# Designing a minibinder against an IS200/IS605 family transposase

A tyrosine sits on a helix near the C-terminal end of the target, an IS200/IS605 family transposase, offering a ring for nonpolar contact and a hydroxyl for hydrogen bonding. Nearby lie a loop and a group of β-strands bearing histidines.

Target sequence: MEVTHVKSTPGARYHINYHLVWCPKYRCPVLVGKIQERLQGLLGEIAERWGIEVVAQEVMPDHIHLFVSAPPKFSPAQLAQLFKGTTSRVLRQEFPTEIDRHIWKVGTLWAPSYDVGTAGHVSASVIKRYILECQKL

Starting design, a helical minibinder of 80 residues: SVIEEFKERLRRAKTREELDRVKREIAERAERESRRVSSEELREKYSAISVGFIGLMNNPSKNVEKEIELNIRFLREVAQ

This is the structural model for those sequences.
Amino acid sequence: MEVTHVKSTPGARYHINYHLVWCPKYRCPVLVGKIQERLQGLLGEIAERWGIEVVAQEVMPDHIHLFVSAPPKFSPAQLAQLFKGTTSRVLRQEFPTEIDRHIWKVGTLWAPSYDVGTAGHVSASVIKRYILECQKL
Amino acid sequence: SVIEEFKERLRRAKTREELDRVKREIAERAERESRRVSSEELREKYSAISVGFIGLMNNPSKNVEKEIELNIRFLREVAQ
């Protein structure tokens, strides 16, 4: 006997794929060197703490792209807040001189907005496969 | 079509600088298309293209020609 369709029946493995894009305040190109390295690690640490998989991340000098696979309980706004809030606090604490040189207004590292898109689970697996293949070239 | 335009732009790239520019333009354009279209199927395809090219930009190869081939294969698979 085959059930006509059981896909998308919720379980511990049903995740939603999001693409988050955001930038430093004033789009300052501050995300370089040790700041870049620390940010990349922080994104992974935050994701691990919350049961979110980082499918891909790109930290450019003046913006971040983050592709995550997250449980459906997270909204796009909640994901942005989780990643932007913690990273702003930690980076400002650890790199105050470097950040103050580019962003003199105290209080925030990131611009308040972000862009978000979604993708299906099949698309996520395809994307990961091609990224891994590219790494082997 | 937009996807065929992306493939053609990739085929014309000859240098690392050209390829990197084309990959960025594809990611940006696909993101805009994903917000414009009303079909959920097309939205998912364009979103996957955008995210995929962000990931591919972050993992460049020394072999520009093979990278172009891989980028075109990605587009074919996602668009099918």
């Amino acid at each position: 006997m085959e059930v006509t369709h059981v896909k998308s029946t919720p379980g511990a493995r049903y995740h939603i794929n999001y693409h988050l894009v955001w930038c430093p305040k004033y789009r300052c190109p501050v995300l370089v060197g040790k700041i870049q390295e620390r940010l990349q690690g922080l994104l992974g640490e935050i994701a691990e703490r919350w049961g979110i998989e980082v499918v891909a991340q790109e930290v450019m000098p003046d913006h971040i792209h983050l592709f995550v696979s997250a449980p459906p309980k997270f909204s796009p706004a909640q994901l942005a807040q989780l990643f932007k809030g913690t990273t702003s606090r930690v980076l400002r604490q650890e790199f105050p001189t470097e950040i103050d040189r580019h962003i003199w207004k105290v209080g925030t590292l990131w611009a308040p907005s972000y862009d978000v898109g979604t993708a299906g689970h099949v698309s996520a697996s395809v994307i990961k496969r091609y990224i891994l293949e590219c790494q082997k070239l | 079509s937009v996807i065929e335009e992306f493939k053609e732009r990739l085929r014309r790239a000859k240098t690392r600088e050209e390829l990197d520019r084309v990959k960025r333009e594809i990611a940006e354009r696909a993101e805009r298309e994903s917000r414009r279209v009303s079909s959920e199927e097309l939205r998912e395809k364009y979103s996957a293209i955008s995210v995929g090219f962000i990931g591919l930009m972050n993992n460049p190869s020394k072999n520009v020609e093979k990278e172009i081939e891989l980028n075109i294969r990605f587009l074919r698979e996602v668009a099918q």

All structures and outcomes here are computed predictions, untested at the bench.

The tyrosine is Y130. At the start, binder helix 4 lies against its helix, while binder helix 3 reaches the strands at target H19, H65 and F67. Each trial mutates the current lead, meaning the best design so far, and is judged against it.

## Around the target helix

In trial 1, F74->W gives a poorer predicted binder. F74, on binder helix 4, rests against target I127 and Y130, a natural setting for a phenyl ring. The tryptophan variant cannot be placed reliably on the target, so its contacts are unknown, but the larger ring may not fit there.

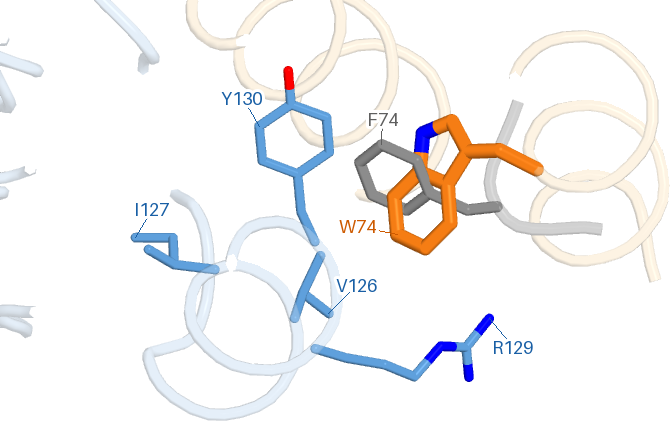
F74->W near target V126, I127, R129 and Y130, with the old side chain gray, the new one orange and target residues blue. Dashes in these pictures mark polar contacts in a single prediction; the text goes by what most predictions agree on, which may be fewer bonds.

Trial 2 pairs F74->K with E77->W, and the result is a poorer predicted binder. In the current lead, E77 on helix 4 forms a salt bridge with target R129 and a hydrogen bond with Y130. The variant has no trustworthy pose. Tryptophan cannot keep that salt bridge, and lysine brings charge to a nonpolar contact, so either could be responsible.

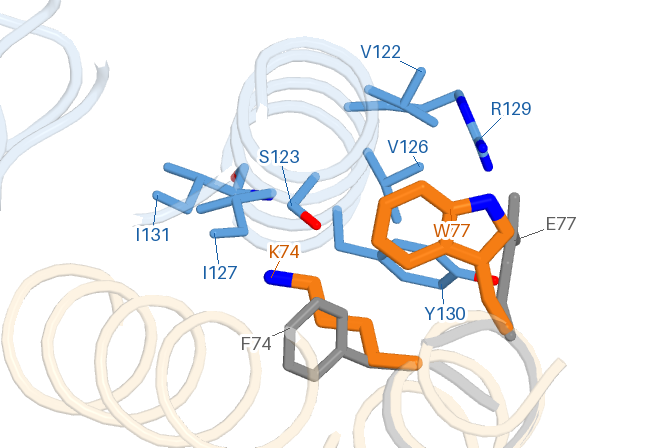
F74->K and E77->W, laid onto the earlier design's pose, among target residues including I127, R129 and Y130.

With L56->S, trial 3 yields a comparable predicted binder. The leucine, on helix 3, touches target C134; serine keeps that contact and adds a hydrogen bond to Y130. Other contacts shift both ways, with binder F53 gaining target Y130 and binder N59 losing target I131 and Q135. The changes may cancel, and L56 stays.

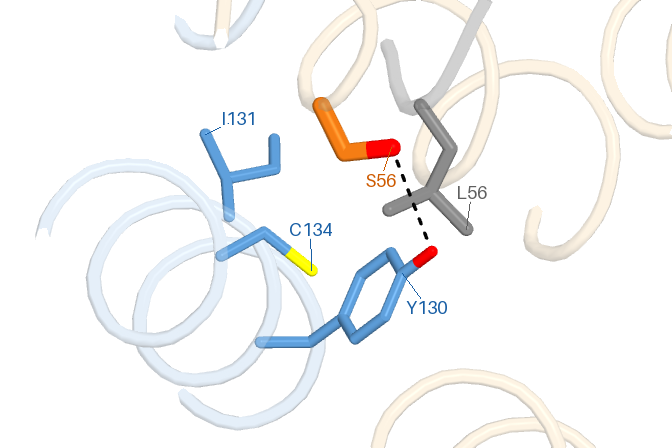
L56->S beside target Y130, I131 and C134.

Trial 4 combines S61->W and R73->Q to give a poorer predicted binder. S61, in a binder loop, hydrogen-bonds to the backbone of target L137, and R73 on helix 4 forms a salt bridge with target E133. No dependable complex emerges for the variant. Bulk in the loop and loss of the charge pair are both plausible causes.

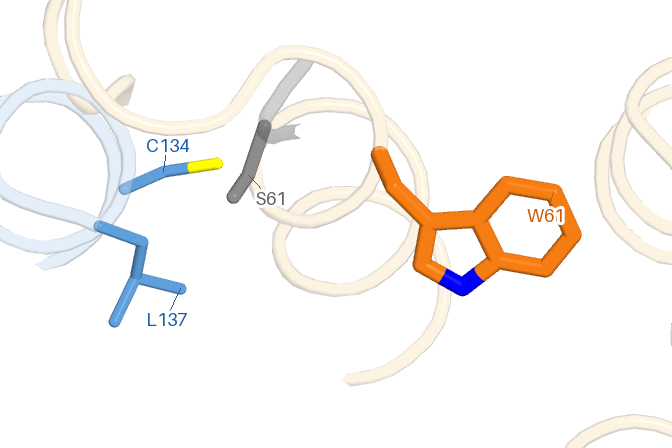
S61->W, laid onto the earlier design's pose, with target C134 and L137.

## The strands and the adjoining loop

The variant in trial 5, carrying E44->Q and S50->I, is a poorer predicted binder. Both positions lie on helix 3, where E44 grazes target G120 and S50 only brushes target H19. The variant's placement is uncertain, and such faint contacts do not explain the decline.

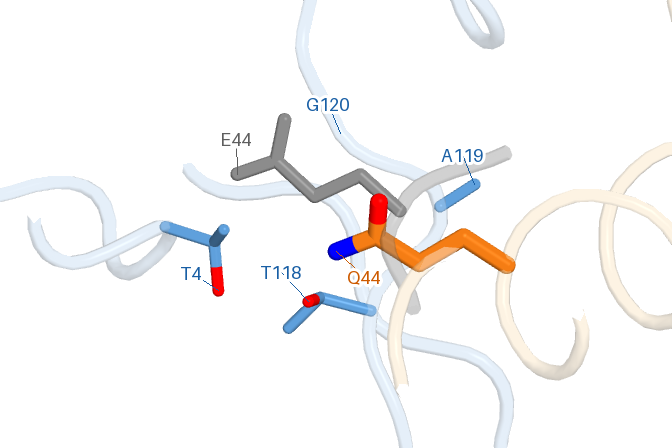
E44->Q with target T4, T118, A119 and G120.

In trial 6, E31->W produces a far better predicted binder. The glutamate, on helix 2, scarcely reaches target H19, whereas tryptophan spreads across H19, V21, H65 and D115 on the strands. Binder E28 also gains contact with target M60 and a hydrogen bond to H63. The broad indole probably covers a surface that a small charged group leaves exposed. This variant becomes the current lead.

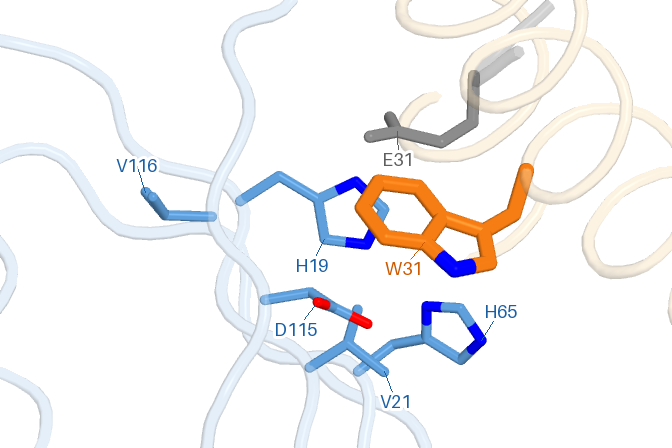
E31->W with target H19, V21, H65, D115 and V116.

Trial 7 makes E44->Q alone and gives about as good a predicted binder as the current lead. Glutamate skims target A119, while glutamine settles against G120 in the same loop, apparently to little effect. The mutation is not kept. Its neutrality casts suspicion on S50->I in trial 5, although the background differs.

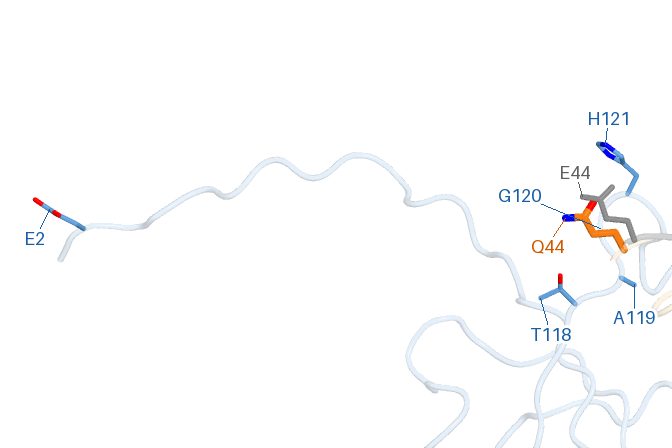
E44->Q with target E2, T118, A119, G120 and H121.

E28->Q and V51->I together make a poorer predicted binder in trial 8. E28, on helix 2, touches target M60 and hydrogen-bonds to H63 and H65, but glutamine holds no lasting contact. On helix 3, isoleucine meets target H19, F67 and I127, just as valine does. Losing the carboxylate's bonds to the histidines is the more visible explanation, though crowding by isoleucine cannot be excluded.

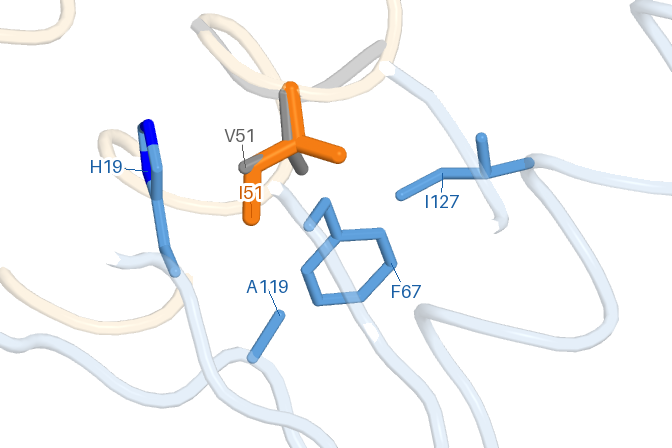
V51->I among target H19, F67, A119 and I127.

Trial 9, W31->I, gives a far poorer predicted binder. Of the strand residues under the tryptophan, isoleucine reaches only target H65, and binder E28 loses its hydrogen bond to target H63. Hydrophobicity alone seems insufficient here, since a short branched side chain cannot cover what a flat ring does.

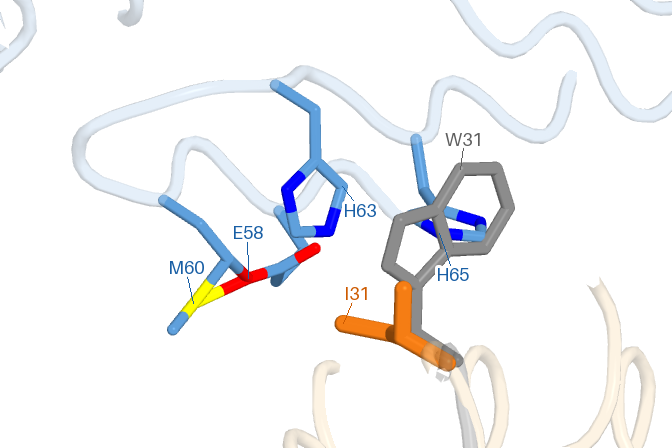
W31->I, with the old binder laid onto the new pose, near target E58, M60, H63 and H65.

In trial 10, A27->L yields a better predicted binder. Alanine, a turn from W31 on helix 2, makes no consistent contact, while leucine reaches target M60 and H65. Binder W31, V51 and I54 also gain contacts, although binder L56 loses its hold on the target helix and N58 loses a hydrogen bond. Leucine probably extends the nonpolar cover over the strands, and it joins W31 in the current lead.

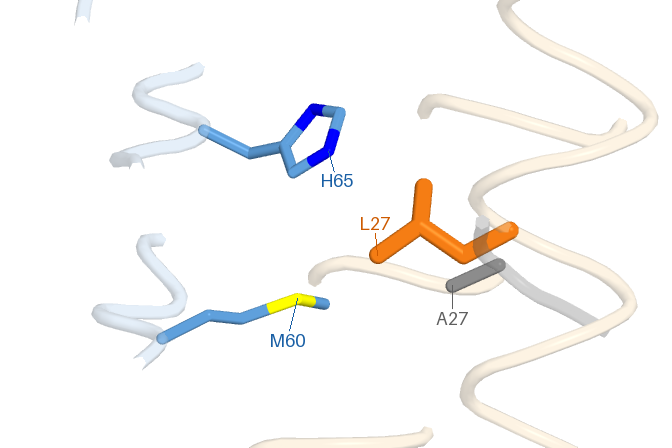
A27->L beside target M60 and H65.

## Where the target loop meets the helix

Trial 11 combines E44->Q with E77->M, and the variant is a better predicted binder. Q44 keeps the contact with target G120 and adds H121, including a backbone hydrogen bond. M77 gives up glutamate's hydrogen bond to target Y130 but lies against both that ring and V122, surroundings that suit a flexible nonpolar chain. Binder K45 and V78 also reach target H121, and binder S50 hydrogen-bonds to target H19. Trial 7 hints that glutamine alone is not enough, but neither mutation is isolated in this background. Both are carried forward.

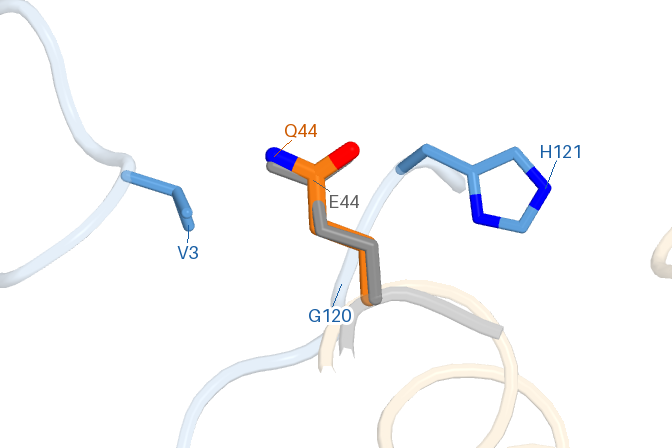
E44->Q with target V3, G120 and H121.

A48->V, in trial 12, makes a far poorer predicted binder. The alanine on helix 3 sits against target V122, whereas valine makes only glancing contact with A119, S123 and I127. Binder S47 gains contacts with the target loop, but Q44 loses its hold there. The branched side chain probably needs more room than this junction allows, shifting the loop.

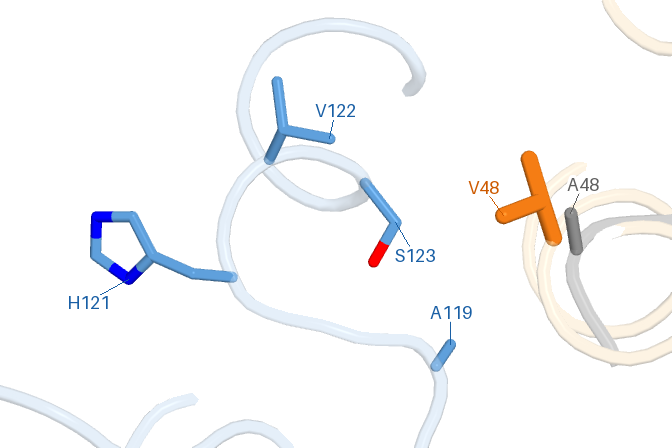
A48->V with target A119, H121, V122 and S123.

Trial 13 introduces L56->F and leaves a predicted binder of much the same standing. Leucine now only brushes target Y130 and C134, and phenylalanine makes fuller contact with Y130. Binder N58 gains a hydrogen bond to target Q57, while binder Q44 loses its bond to target H121. With serine also tolerated earlier, position 56 appears permissive. The current lead keeps leucine.

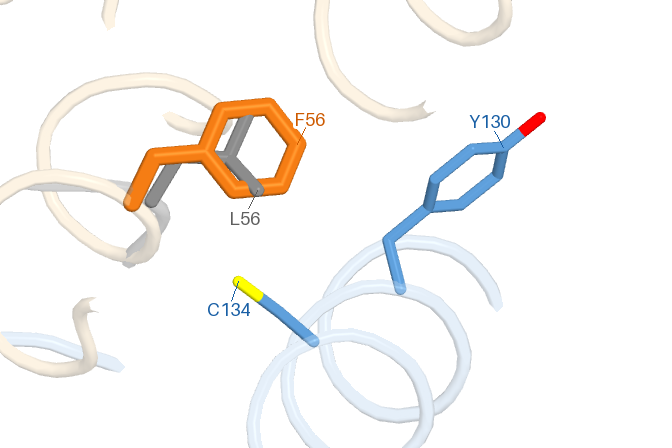
L56->F beside target Y130 and C134.

In trial 14, F74->S results in a far poorer predicted binder. The ring that meets target I127 and Y130 is gone, and the variant finds no reliable placement. Taken with tryptophan and, less cleanly, lysine, serine suggests that this position needs both nonpolar character and a size close to phenylalanine's.

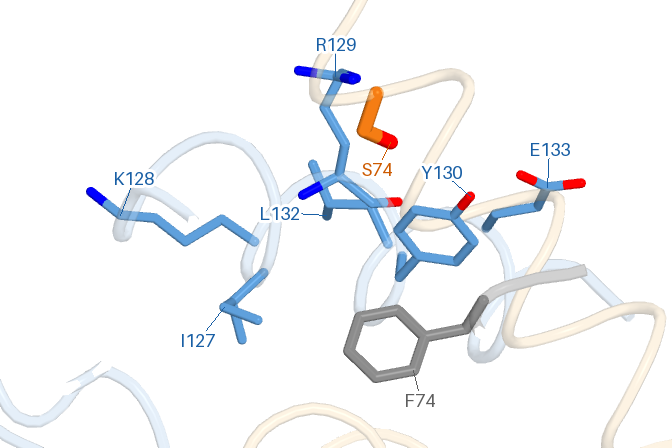
F74->S, laid onto the earlier design's pose, near target residues including I127, Y130 and E133.

The G52->A variant of trial 15 is a far poorer predicted binder. Glycine on helix 3 just grazes target I127, and alanine lightly touches I127 and I131. The clearer changes are elsewhere: binder F74 loses target I127, and target H121 loses its contact with binder K45 and its hydrogen bond to Q44. Even a methyl group may be enough to disturb the close approach of the helices.

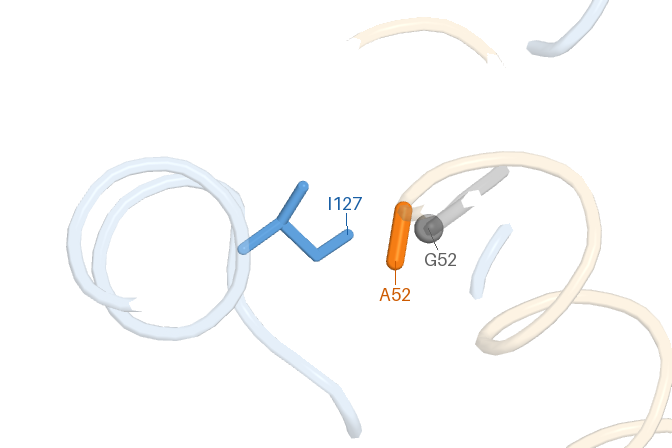
G52->A beside target I127.

## The face and edge of the strands

Trial 16 joins W31->F to Q44->L, giving a poorer predicted binder. Phenylalanine retains target H19, V21, H65 and D115 but misses G117. Leucine keeps target G120 and the backbone hydrogen bond to H121, yet no longer nestles against that histidine. Binder S50 also loses its bond to target H19. Reduced coverage at either mutated position could account for the result.

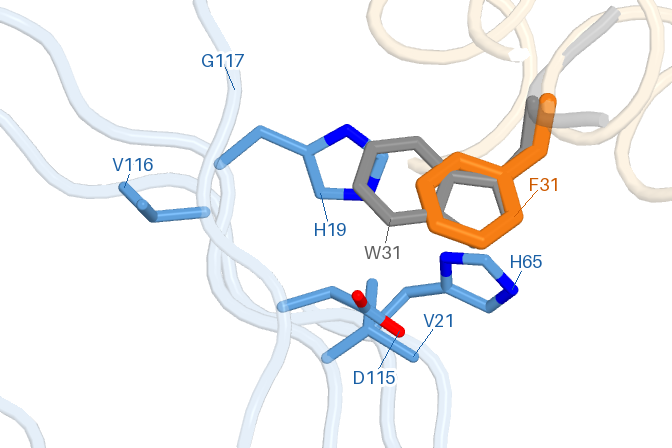
W31->F with target H19, V21, H65, D115, V116 and G117.

In trial 17, M57->P gives a far poorer predicted binder. Methionine, near the end of helix 3, leans on target E58, while proline makes no stable contact. Helix 2 contacts rearrange too, with binder W31 losing target G117 and binder R35 no longer resting against target D115. Proline lacks the amide hydrogen used in helical bonding, so backbone distortion may add to the loss of the side chain.

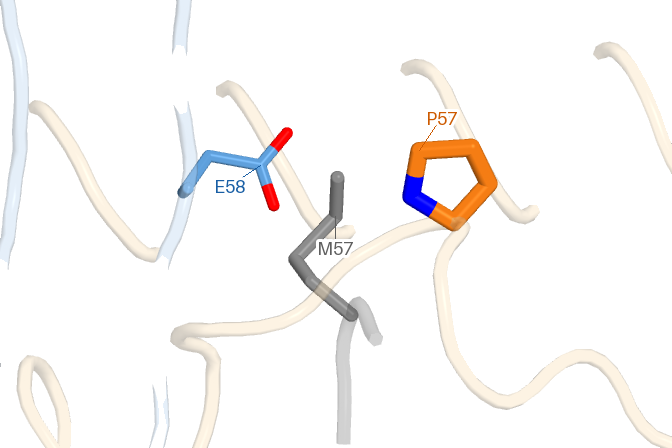
M57->P, with the old binder laid onto the new pose, beside target E58.

## What this target wants from a binder

The best design overall comes from trial 11 and carries A27->L, E31->W, E44->Q and E77->M. It is a far better predicted binder than the start, and its interface is modelled with confidence.

Final sequence: SVIEEFKERLRRAKTREELDRVKREILERAWRESRRVSSEELRQKYSAISVGFIGLMNNPSKNVEKEIELNIRFLRMVAQ

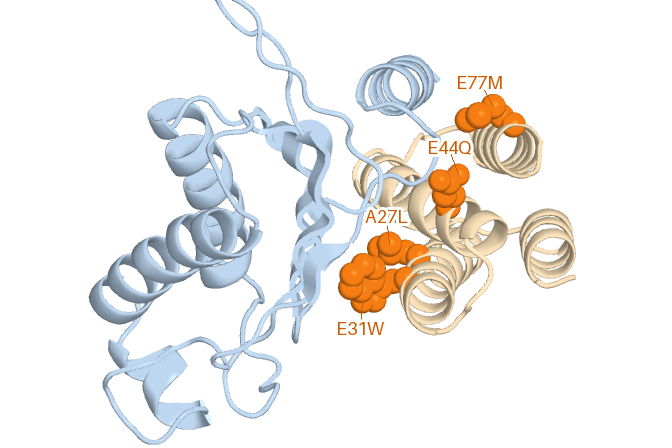
The whole final complex, with the target pale blue, the binder pale orange and side chains that differ from the start shown as orange spheres.

Over the strands, the predictions favor a broad aromatic ring at binder position 31, with tryptophan the best of those tried, and leucine at 27 against target H65. Binder V51 and I54 add nonpolar cover. Around them, binder E28 hydrogen-bonds to target H63 and H65, and binder R35 pairs with target D115, though neither is tested alone.

Along the target helix and loop, the predictions favor phenylalanine at binder position 74 against target I127 and Y130, and the combination of binder Q44 and M77 around target H121, V122 and Y130. Binder L70 and the salt bridge from R73 to target E133 remain from the start, while position 56 tolerates varied side chains.

The predictions argue against enlarging binder A48 or G52, replacing F74, shrinking W31 to a branched aliphatic residue, or placing proline at 57. In these models, added bulk helps where helix 2 faces the strands, and small residues do best where helix 3 passes target V122 and I127.